Nanobody substitutions against a bacterial SH3 domain-containing protein

A lone aspartate is the only acidic residue in this site on an SH3 domain-containing protein from Pseudomonadota. It lies in a loop rich in small residues, near strands that carry hydrophobic side chains. Structures and outcomes alike are computed rather than measured, so every verdict on binding is a prediction from a modeled interface.

Target sequence: MSAIIKSFLAKYKLTNLAAALVWVVLPLTAQADSGHQAQTNKDAIVRSCPNRLCPVVQTLPKGIKFSWVLAKNGFVNIADSTLWVATTDIK

Starting nanobody sequence: QVQLQESGGGLVQPGGSLRLSCAASGSSFSIIESGWYRQAPGKQREQVATIFMNGYAKYADSVKGRFTISRDNAKNTVYLQMNSLKPEDTAVYYCNAVYFTNGSYIEKSWGQGTQVTVSS

The two are predicted to dock like this:
């Protein structure tokens, strides 16, 4: 919860409504997708790190949609997780 | 959306142990990754441990050999066993889950965090 929101609550007595002020739950309100949108264009190998030598942890069928922000070594990071997929496997 | 609730944090002396739990709830989801992250005051959130769908587990170097991630699929719960705790392990511990929703879209949810304090 940002300092601006804490200051607002103190000024307007919203501290008495602590349940309505769900500080940690605000991340639950889901960050607006600030990254790119992608979809697997084939059966895609998913790895635990952004390198073709990293362990394969699963595969995704074609047509799986996700967001990404970080890219490294020709891989994108799925949904700010520890899952990585090659850029050649997405569109 | 999947909701996550952490529990098991607290105050413990150096060398002690704690077991954190993270229970997942919601409708129509399939978990593909679960993890534990931590954030100490003034520091960026860092990955601690991740367990993947195939059972592979990945750990931060600073916790290898001391922490173990595991899961109970029947309870939709992920655990972090923390042994040989050090003052530098003091942080808020957050669980997350990465999951399929509606069968075709991948989303992530975070828990609210549980405080772990290692201090004499």
């Amino acid at each position: 919860m940002s300092a601006i929101i804490k200051s607002f609550l103190a000024k307007y007595k919203l501290t008495n409504l602590a349940a309505a002020l769900v500080w940690v739950v605000l991340p639950l309100t889901a960050q607006a997708d600030s990254g790119h949108q992608a979809q697997t264009n084939k059966d895609a190998i998913v790895r635990s790190c952004p390198n073709r030598l990293c362990p394969v942890v699963q595969t995704l069928p074609k047509g799986i949609k996700f967001s990404w922000v970080l890219a490294k070594n020709g891989f994108v990071n799925i949904a700010d997780s520890t899952l990585w997929v090659a850029t050649t496997d997405i569109k | 959306q999947v909701q996550l609730q952490e529990s098991g944090g607290g105050l413990v002396q150096p060398g002690g142990s704690l077991r954190l739990s993270c229970a997942a709830s919601g409708s129509s989801f399939s978990i593909i990754e679960s993890g534990w992250y931590r954030q100490a005051p003034g520091k960026q959130r860092e990955q601690v441990a991740t367990i993947f769908m195939n059972g592979y587990a990945k750990y931060a170097d600073s916790v290898k050999g001391r922490f173990t991630i595991s899961r109970d699929n029947a309870k939709n719960t992920v655990y972090l066993q923390m042994n040989s705790l050090k003052p530098e392990d003091t942080a808020v511990y957050y669980c997350n889950a990465v999951y399929f929703t509606n069968g075709s879209y991948i989303e992530k949810s975070w828990g609210q965090g549980t405080q772990v304090t290692v201090s004499s």

Numbering is sequential along each chain and follows no antibody scheme. The aspartate, target Asp80, starts out in a salt bridge with Lys108 of the binder's CDR3. CDR3 also lies along the target's Ile64–Phe66 strand, while CDR1 and CDR2 meet target Thr82, Leu83 and Val57. Each variant is built on the incumbent, the best design so far, and compared with it.

Variant 1. With tyrosine in place of Gly103 and leucine in place of Ile106, both in CDR3, the binder is predicted to bind far worse. Ile106 rests against target Leu60, Ile64, Phe66 and Ile78 and shares a backbone hydrogen bond with Lys65. Leucine keeps that bond but loses Leu60 and Ile78, while Tyr103 only grazes Ile64. Binder Val98 and Phe100 also lose contacts. Looser hydrophobic packing may be responsible, though neither substitution is isolated.

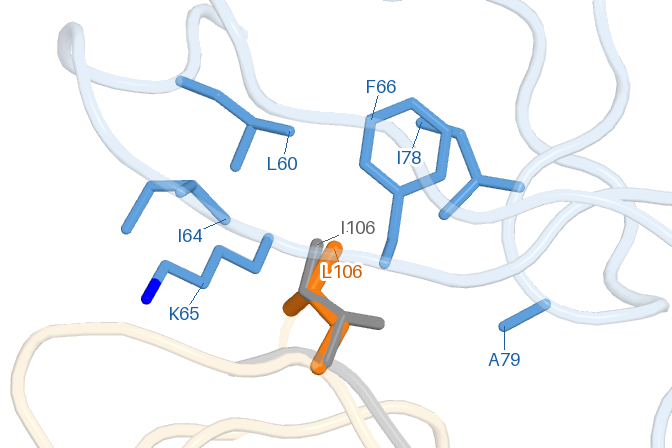
Leucine in place of Ile106 near Leu60, Ile64, Phe66 and Ile78, with the old side chain gray, the new one orange and target residues blue. The close-ups each come from a single predicted structure, whose polar contacts are dashed; the text follows the consensus of the predictions, so the two can differ.

Variant 2. Leucine in place of both Val98 and Ile106 is expected to hurt. In CDR3, Val98 sits against target Ser81, whereas the longer leucine merely brushes that loop. Leu106 again misses target Leu60 and Ile78. Binder Lys108 gains a hydrogen bond to the target's Ala79 backbone but stops packing against Asp80. The pair seems to fit less closely.

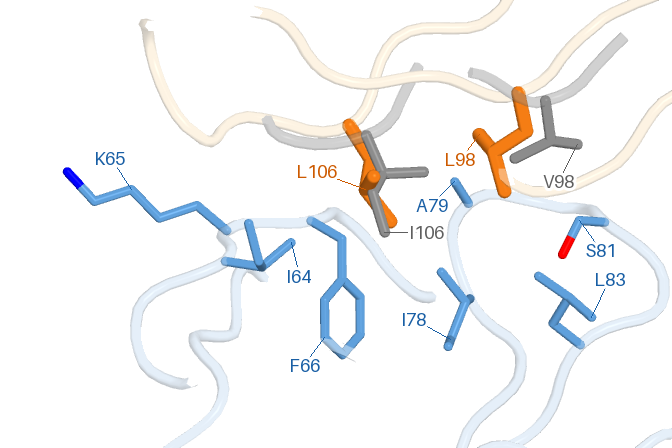
Leucine in place of Val98 and Ile106, with target Ile64, Phe66, Ile78 and Ser81.

Variant 3. Arginine in place of Glu33 (CDR1), with threonine in place of Lys108 (CDR3), is expected to reduce affinity greatly. Glu33 hydrogen-bonds to both the side chain and backbone of target Thr82. Arginine gives this up for a salt bridge with Asp80, which the short Thr108 no longer reaches. The pose shifts and CDR2 loses contacts. Relocating the salt bridge apparently cannot make up for the original polar network.

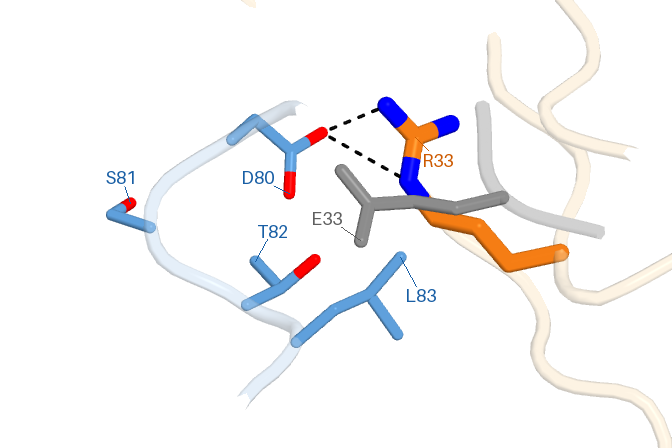
Arginine in place of Glu33, with target Asp80, Thr82 and Leu83.

Variant 4. The combination of histidine in place of Thr50 (CDR2) and tyrosine in place of Ile106 ranks far worse. Thr50 lies against target Thr82, and Ile106 fills the hydrophobic patch. The variant cannot be placed on the target reliably, so its contacts are unknown. Either ring might crowd its neighbors.

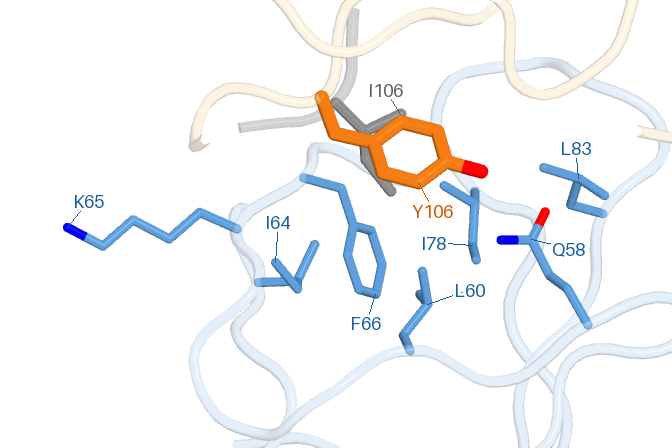
Tyrosine in place of Ile106, overlaid on the earlier design's pose, with target Leu60, Ile64, Phe66 and Ile78.

Variant 5. A binder with asparagine in place of Thr50 and leucine in place of Ile106 is predicted to bind much worse. Asparagine has little of threonine's contact with target Thr82, and leucine once more misses Leu60 and Ile78. Binder Val98 leaves target Ser81, although binder Tyr56 gains Val57. Weaker packing in both places may contribute.

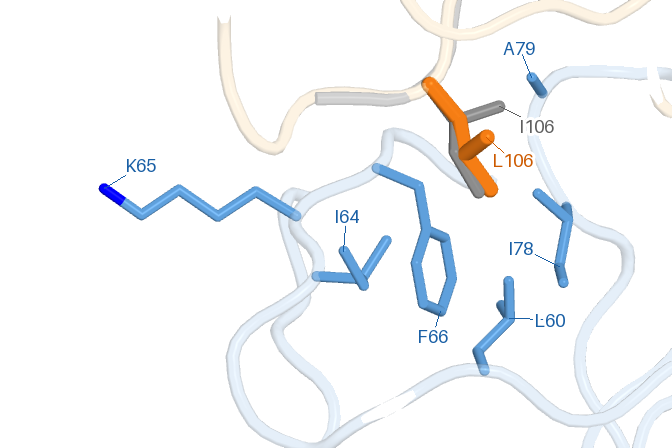
Leucine in place of Ile106, with target Leu60, Ile64, Phe66 and Ile78.

Variant 6. Leucine in place of Phe100, in CDR3, is predicted to be helpful and is carried forward. Phenylalanine touches target Leu60 and Ile64, while leucine touches only Ile64. The contacts do not explain the gain, though a smaller, flexible side chain may settle more easily here.

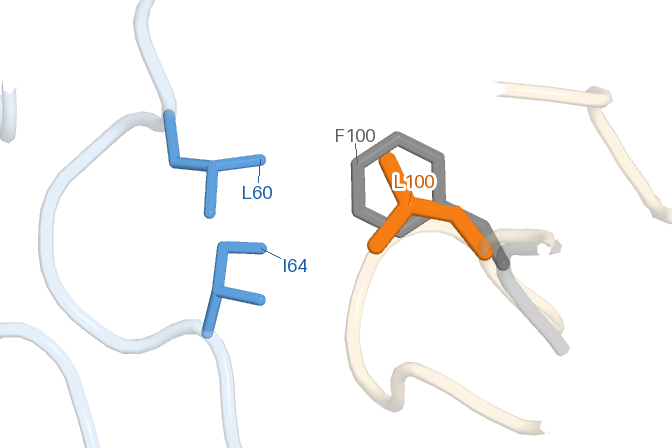
Leucine in place of Phe100, with target Leu60 and Ile64.

Variant 7. Aspartate in place of Glu33, together with tyrosine in place of Ile106, is predicted to be very harmful. No dependable pose emerges, as in the earlier variant with Tyr106. That ring may be too bulky for the target's hydrophobic patch, but aspartate could also be too short to reach target Thr82.

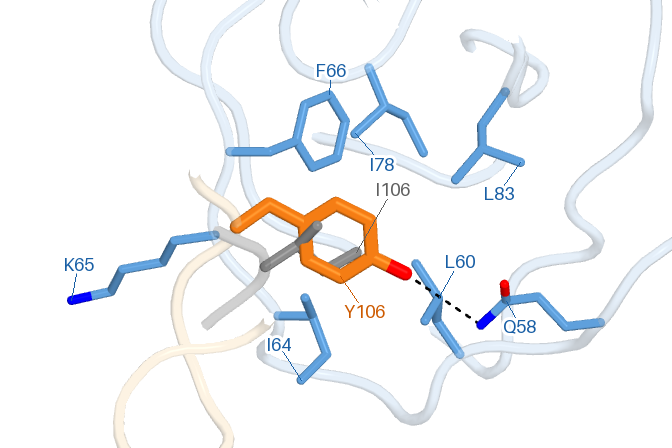
Tyrosine in place of Ile106, with target Leu60, Ile64, Phe66 and Ile78.

Variant 8. Arginine in place of Ser104, in CDR3, ranks about level with the incumbent, which stays. Both residues hydrogen-bond to target Lys65 backbone to backbone, and the long, charged side chain finds no lasting partner.

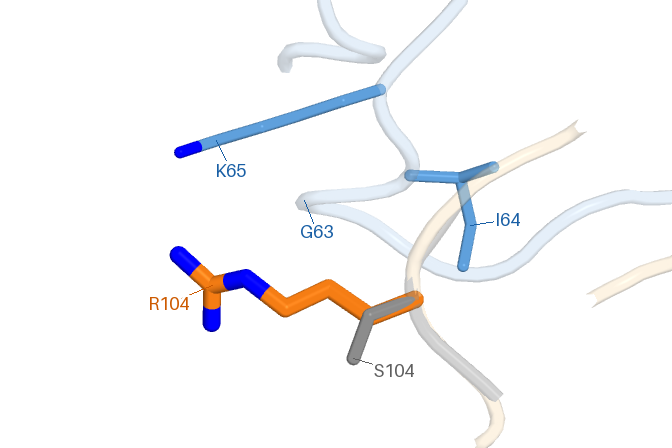
Arginine in place of Ser104, with target Gly63, Ile64 and Lys65.

Variant 9. Alanine in place of Ser104 is predicted to be harmless, and is not kept. The backbone bond to target Lys65 survives without the serine hydroxyl, suggesting that this position works through its main chain.

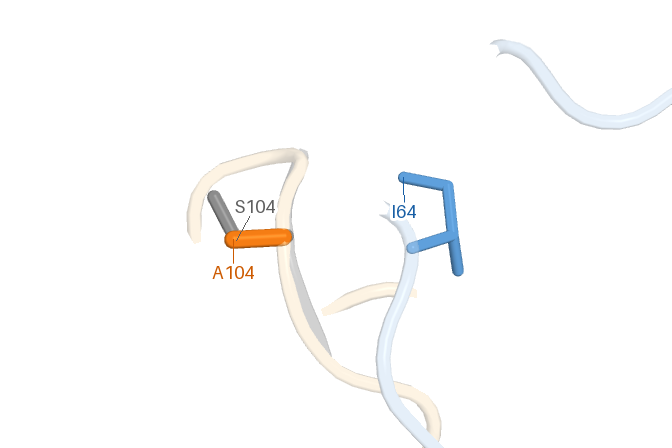
Alanine in place of Ser104, with target Ile64.

Variant 10. With serine in place of Gly103, arginine in place of Ser104 and tryptophan in place of Tyr105, the binder is predicted to bind better and becomes the incumbent. Tyr105 lies against target Lys65, and the broader tryptophan also covers Gln37 and Phe66. Arg104 now leans on target Ile64 and hydrogen-bonds to the Lys62 backbone. Ser103 makes no lasting contact, where glycine grazed Ile64. Wider coverage of the strand may help, but no single CDR3 substitution can be credited.

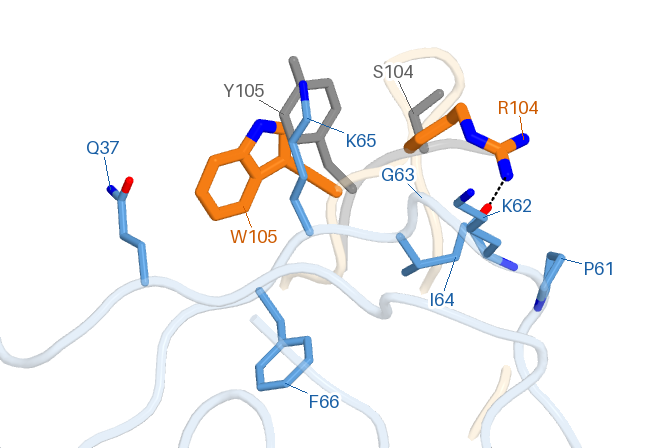
Arginine in place of Ser104 and tryptophan in place of Tyr105, with target Gln37, Lys62, Ile64, Lys65 and Phe66.

Variant 11. Asparagine in place of Tyr56, in CDR2, is expected neither to help nor to hurt. The tyrosine ring rests on target Pro55, whereas asparagine has no stable partner, so that contact seems dispensable. The incumbent stays.

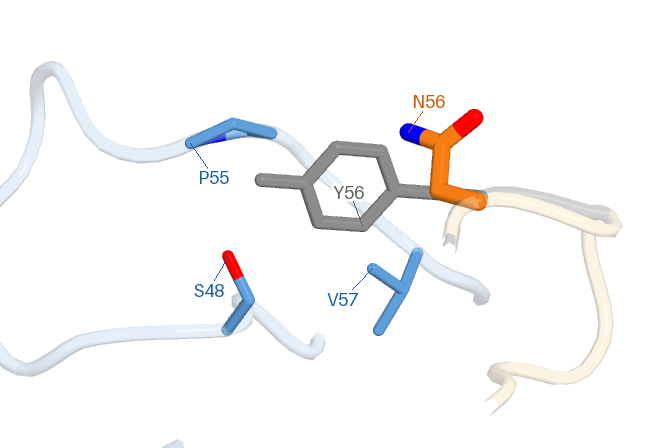
Asparagine in place of Tyr56, with target Ser48, Pro55 and Val57.

Variant 12. Tryptophan in place of Tyr56, with tyrosine in place of Trp105, ranks about the same and is set aside. Trp56 keeps the contact with target Pro55. Tyr105 retains target Lys65 and Phe66, and hydrogen-bonds to Gln37 instead of packing against it. Either aromatic appears to suit position 105.

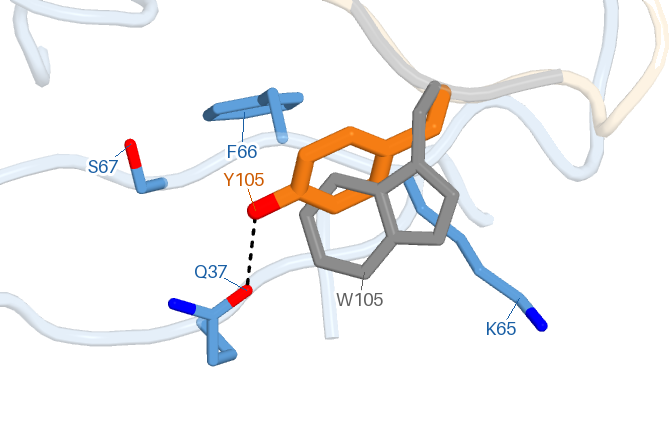
Tyrosine in place of Trp105, with target Gln37, Lys65 and Phe66.

Variant 13. Glycine in place of Arg104 leaves predicted affinity essentially unchanged, and arginine stays. The contacts with target Lys62 and Ile64 vanish, but the backbone bond to Lys65 remains. The arginine side chain therefore seems to contribute little to the gain in variant 10.

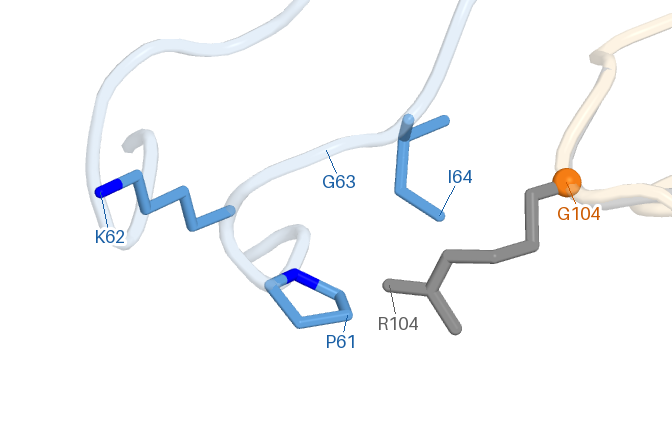
Glycine in place of Arg104, with target Lys62, Gly63 and Ile64.

Variant 14. A binder with tyrosine in place of Phe52, threonine in place of Tyr56 and leucine in place of Ile106 ranks alongside the incumbent without replacing it. In CDR2, Tyr52 keeps phenylalanine's contacts with target Ser48, Val57, Thr82 and Leu83 and adds a hydrogen bond to Thr82. Thr56 loses target Pro55 and just skims Val57. Leu106 loses target Leu60 but this time holds Ile78. Leucine can thus be tolerated here, although gains and losses may be canceling.

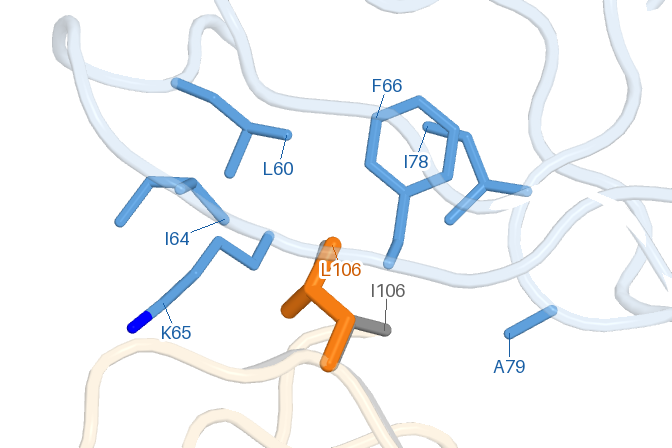
Leucine in place of Ile106, with target Leu60, Ile64, Phe66 and Ile78.

Variant 15. Tyrosine in place of Phe52 plus leucine in place of Asn54 is expected to make little difference, and the incumbent stands. Tyr52 again hydrogen-bonds to target Thr82. In the same CDR, Asn54 bonds to the target's Val56 backbone and lies against Val57. Leucine cannot make that bond and scarcely reaches Val57, and binder Met53 leaves target Gln58. One hydrogen bond may offset the other.

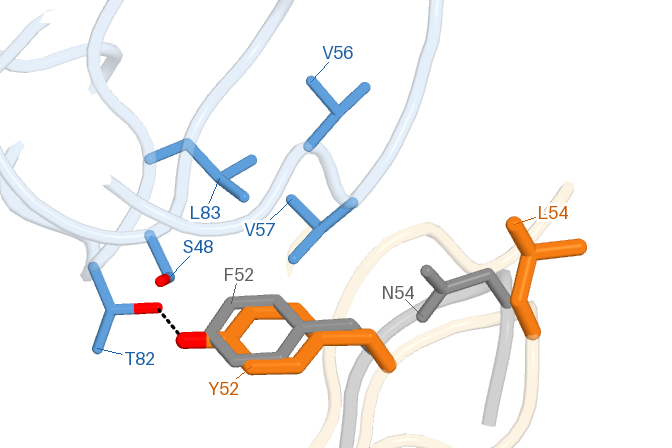
Tyrosine in place of Phe52 and leucine in place of Asn54, with target Val56, Val57 and Thr82.

Variant 16. Leucine in place of Phe52 is predicted to be harmless but brings no gain, so it is dropped. It keeps target Val57 and Leu83 while losing Ser48 and Thr82, and binder Ile32, Glu33 and Asn54 shed some packing. Hydrophobic cover of Val57 and Leu83 may be enough, even without a ring.

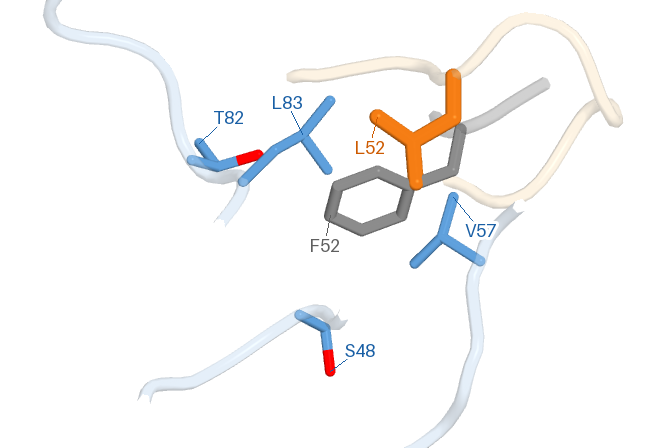
Leucine in place of Phe52, with target Ser48, Val57, Thr82 and Leu83.

Variant 17. Tyrosine in place of Phe52, with leucine in place of Glu107 (CDR3), is expected to enhance affinity, and both are kept. Tyr52 preserves the ring's packing and adds the hydrogen bond to target Thr82, while binder Ile106 loses Phe66. Neither residue at 107 makes lasting contact with the target, so any effect there is presumably indirect. Tyr52 also appears in variants that rank level, so the credit stays with the pair.

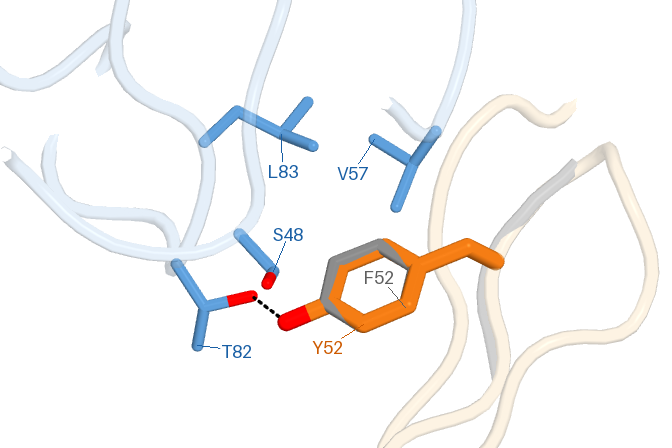
Tyrosine in place of Phe52, with target Ser48, Val57, Thr82 and Leu83.

Variant 17 is the best design overall, carrying Tyr52, Leu100, Ser103, Arg104, Trp105 and Leu107. It is predicted to bind far better than the starting nanobody, and its interface is modeled with confidence.

Final sequence: QVQLQESGGGLVQPGGSLRLSCAASGSSFSIIESGWYRQAPGKQREQVATIYMNGYAKYADSVKGRFTISRDNAKNTVYLQMNSLKPEDTAVYYCNAVYLTNSRWILKSWGQGTQVTVSS

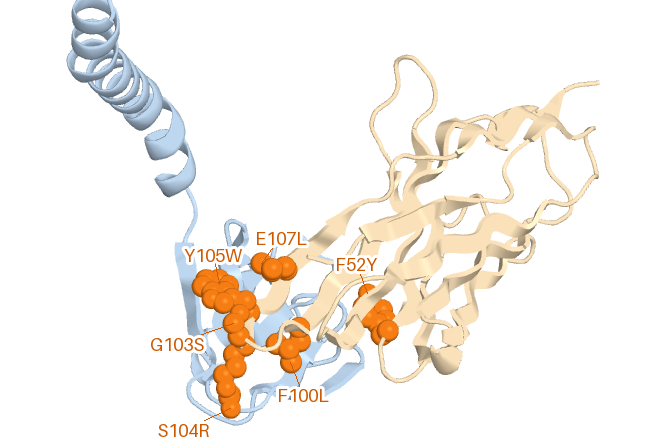
The final complex, with the target pale blue, the binder pale orange and side chains that differ from the start as orange spheres.

Against this target, the predictions favor a CDR3 that pairs with the Lys65 backbone through binder positions 104 and 106. They favor isoleucine at 106 on the patch formed by target Leu60, Ile64 and Ile78, leucine over phenylalanine at 100, and an aromatic at 105 over target Gln37, Lys65 and Phe66. Position 52 suits a hydrophobic side chain on target Val57 and Leu83, with tyrosine also bonding to Thr82. Binder Glu33 and Lys108 are best kept as the partners of target Thr82 and Asp80, while the side chains at 56 and 104 can vary.

The predictions argue against tyrosine at 106, replacing Thr50, and disturbing Glu33 or Lys108, and leucine at 106 is risky. Each of these cautions rests on variants with several substitutions, so the blame for any one is uncertain.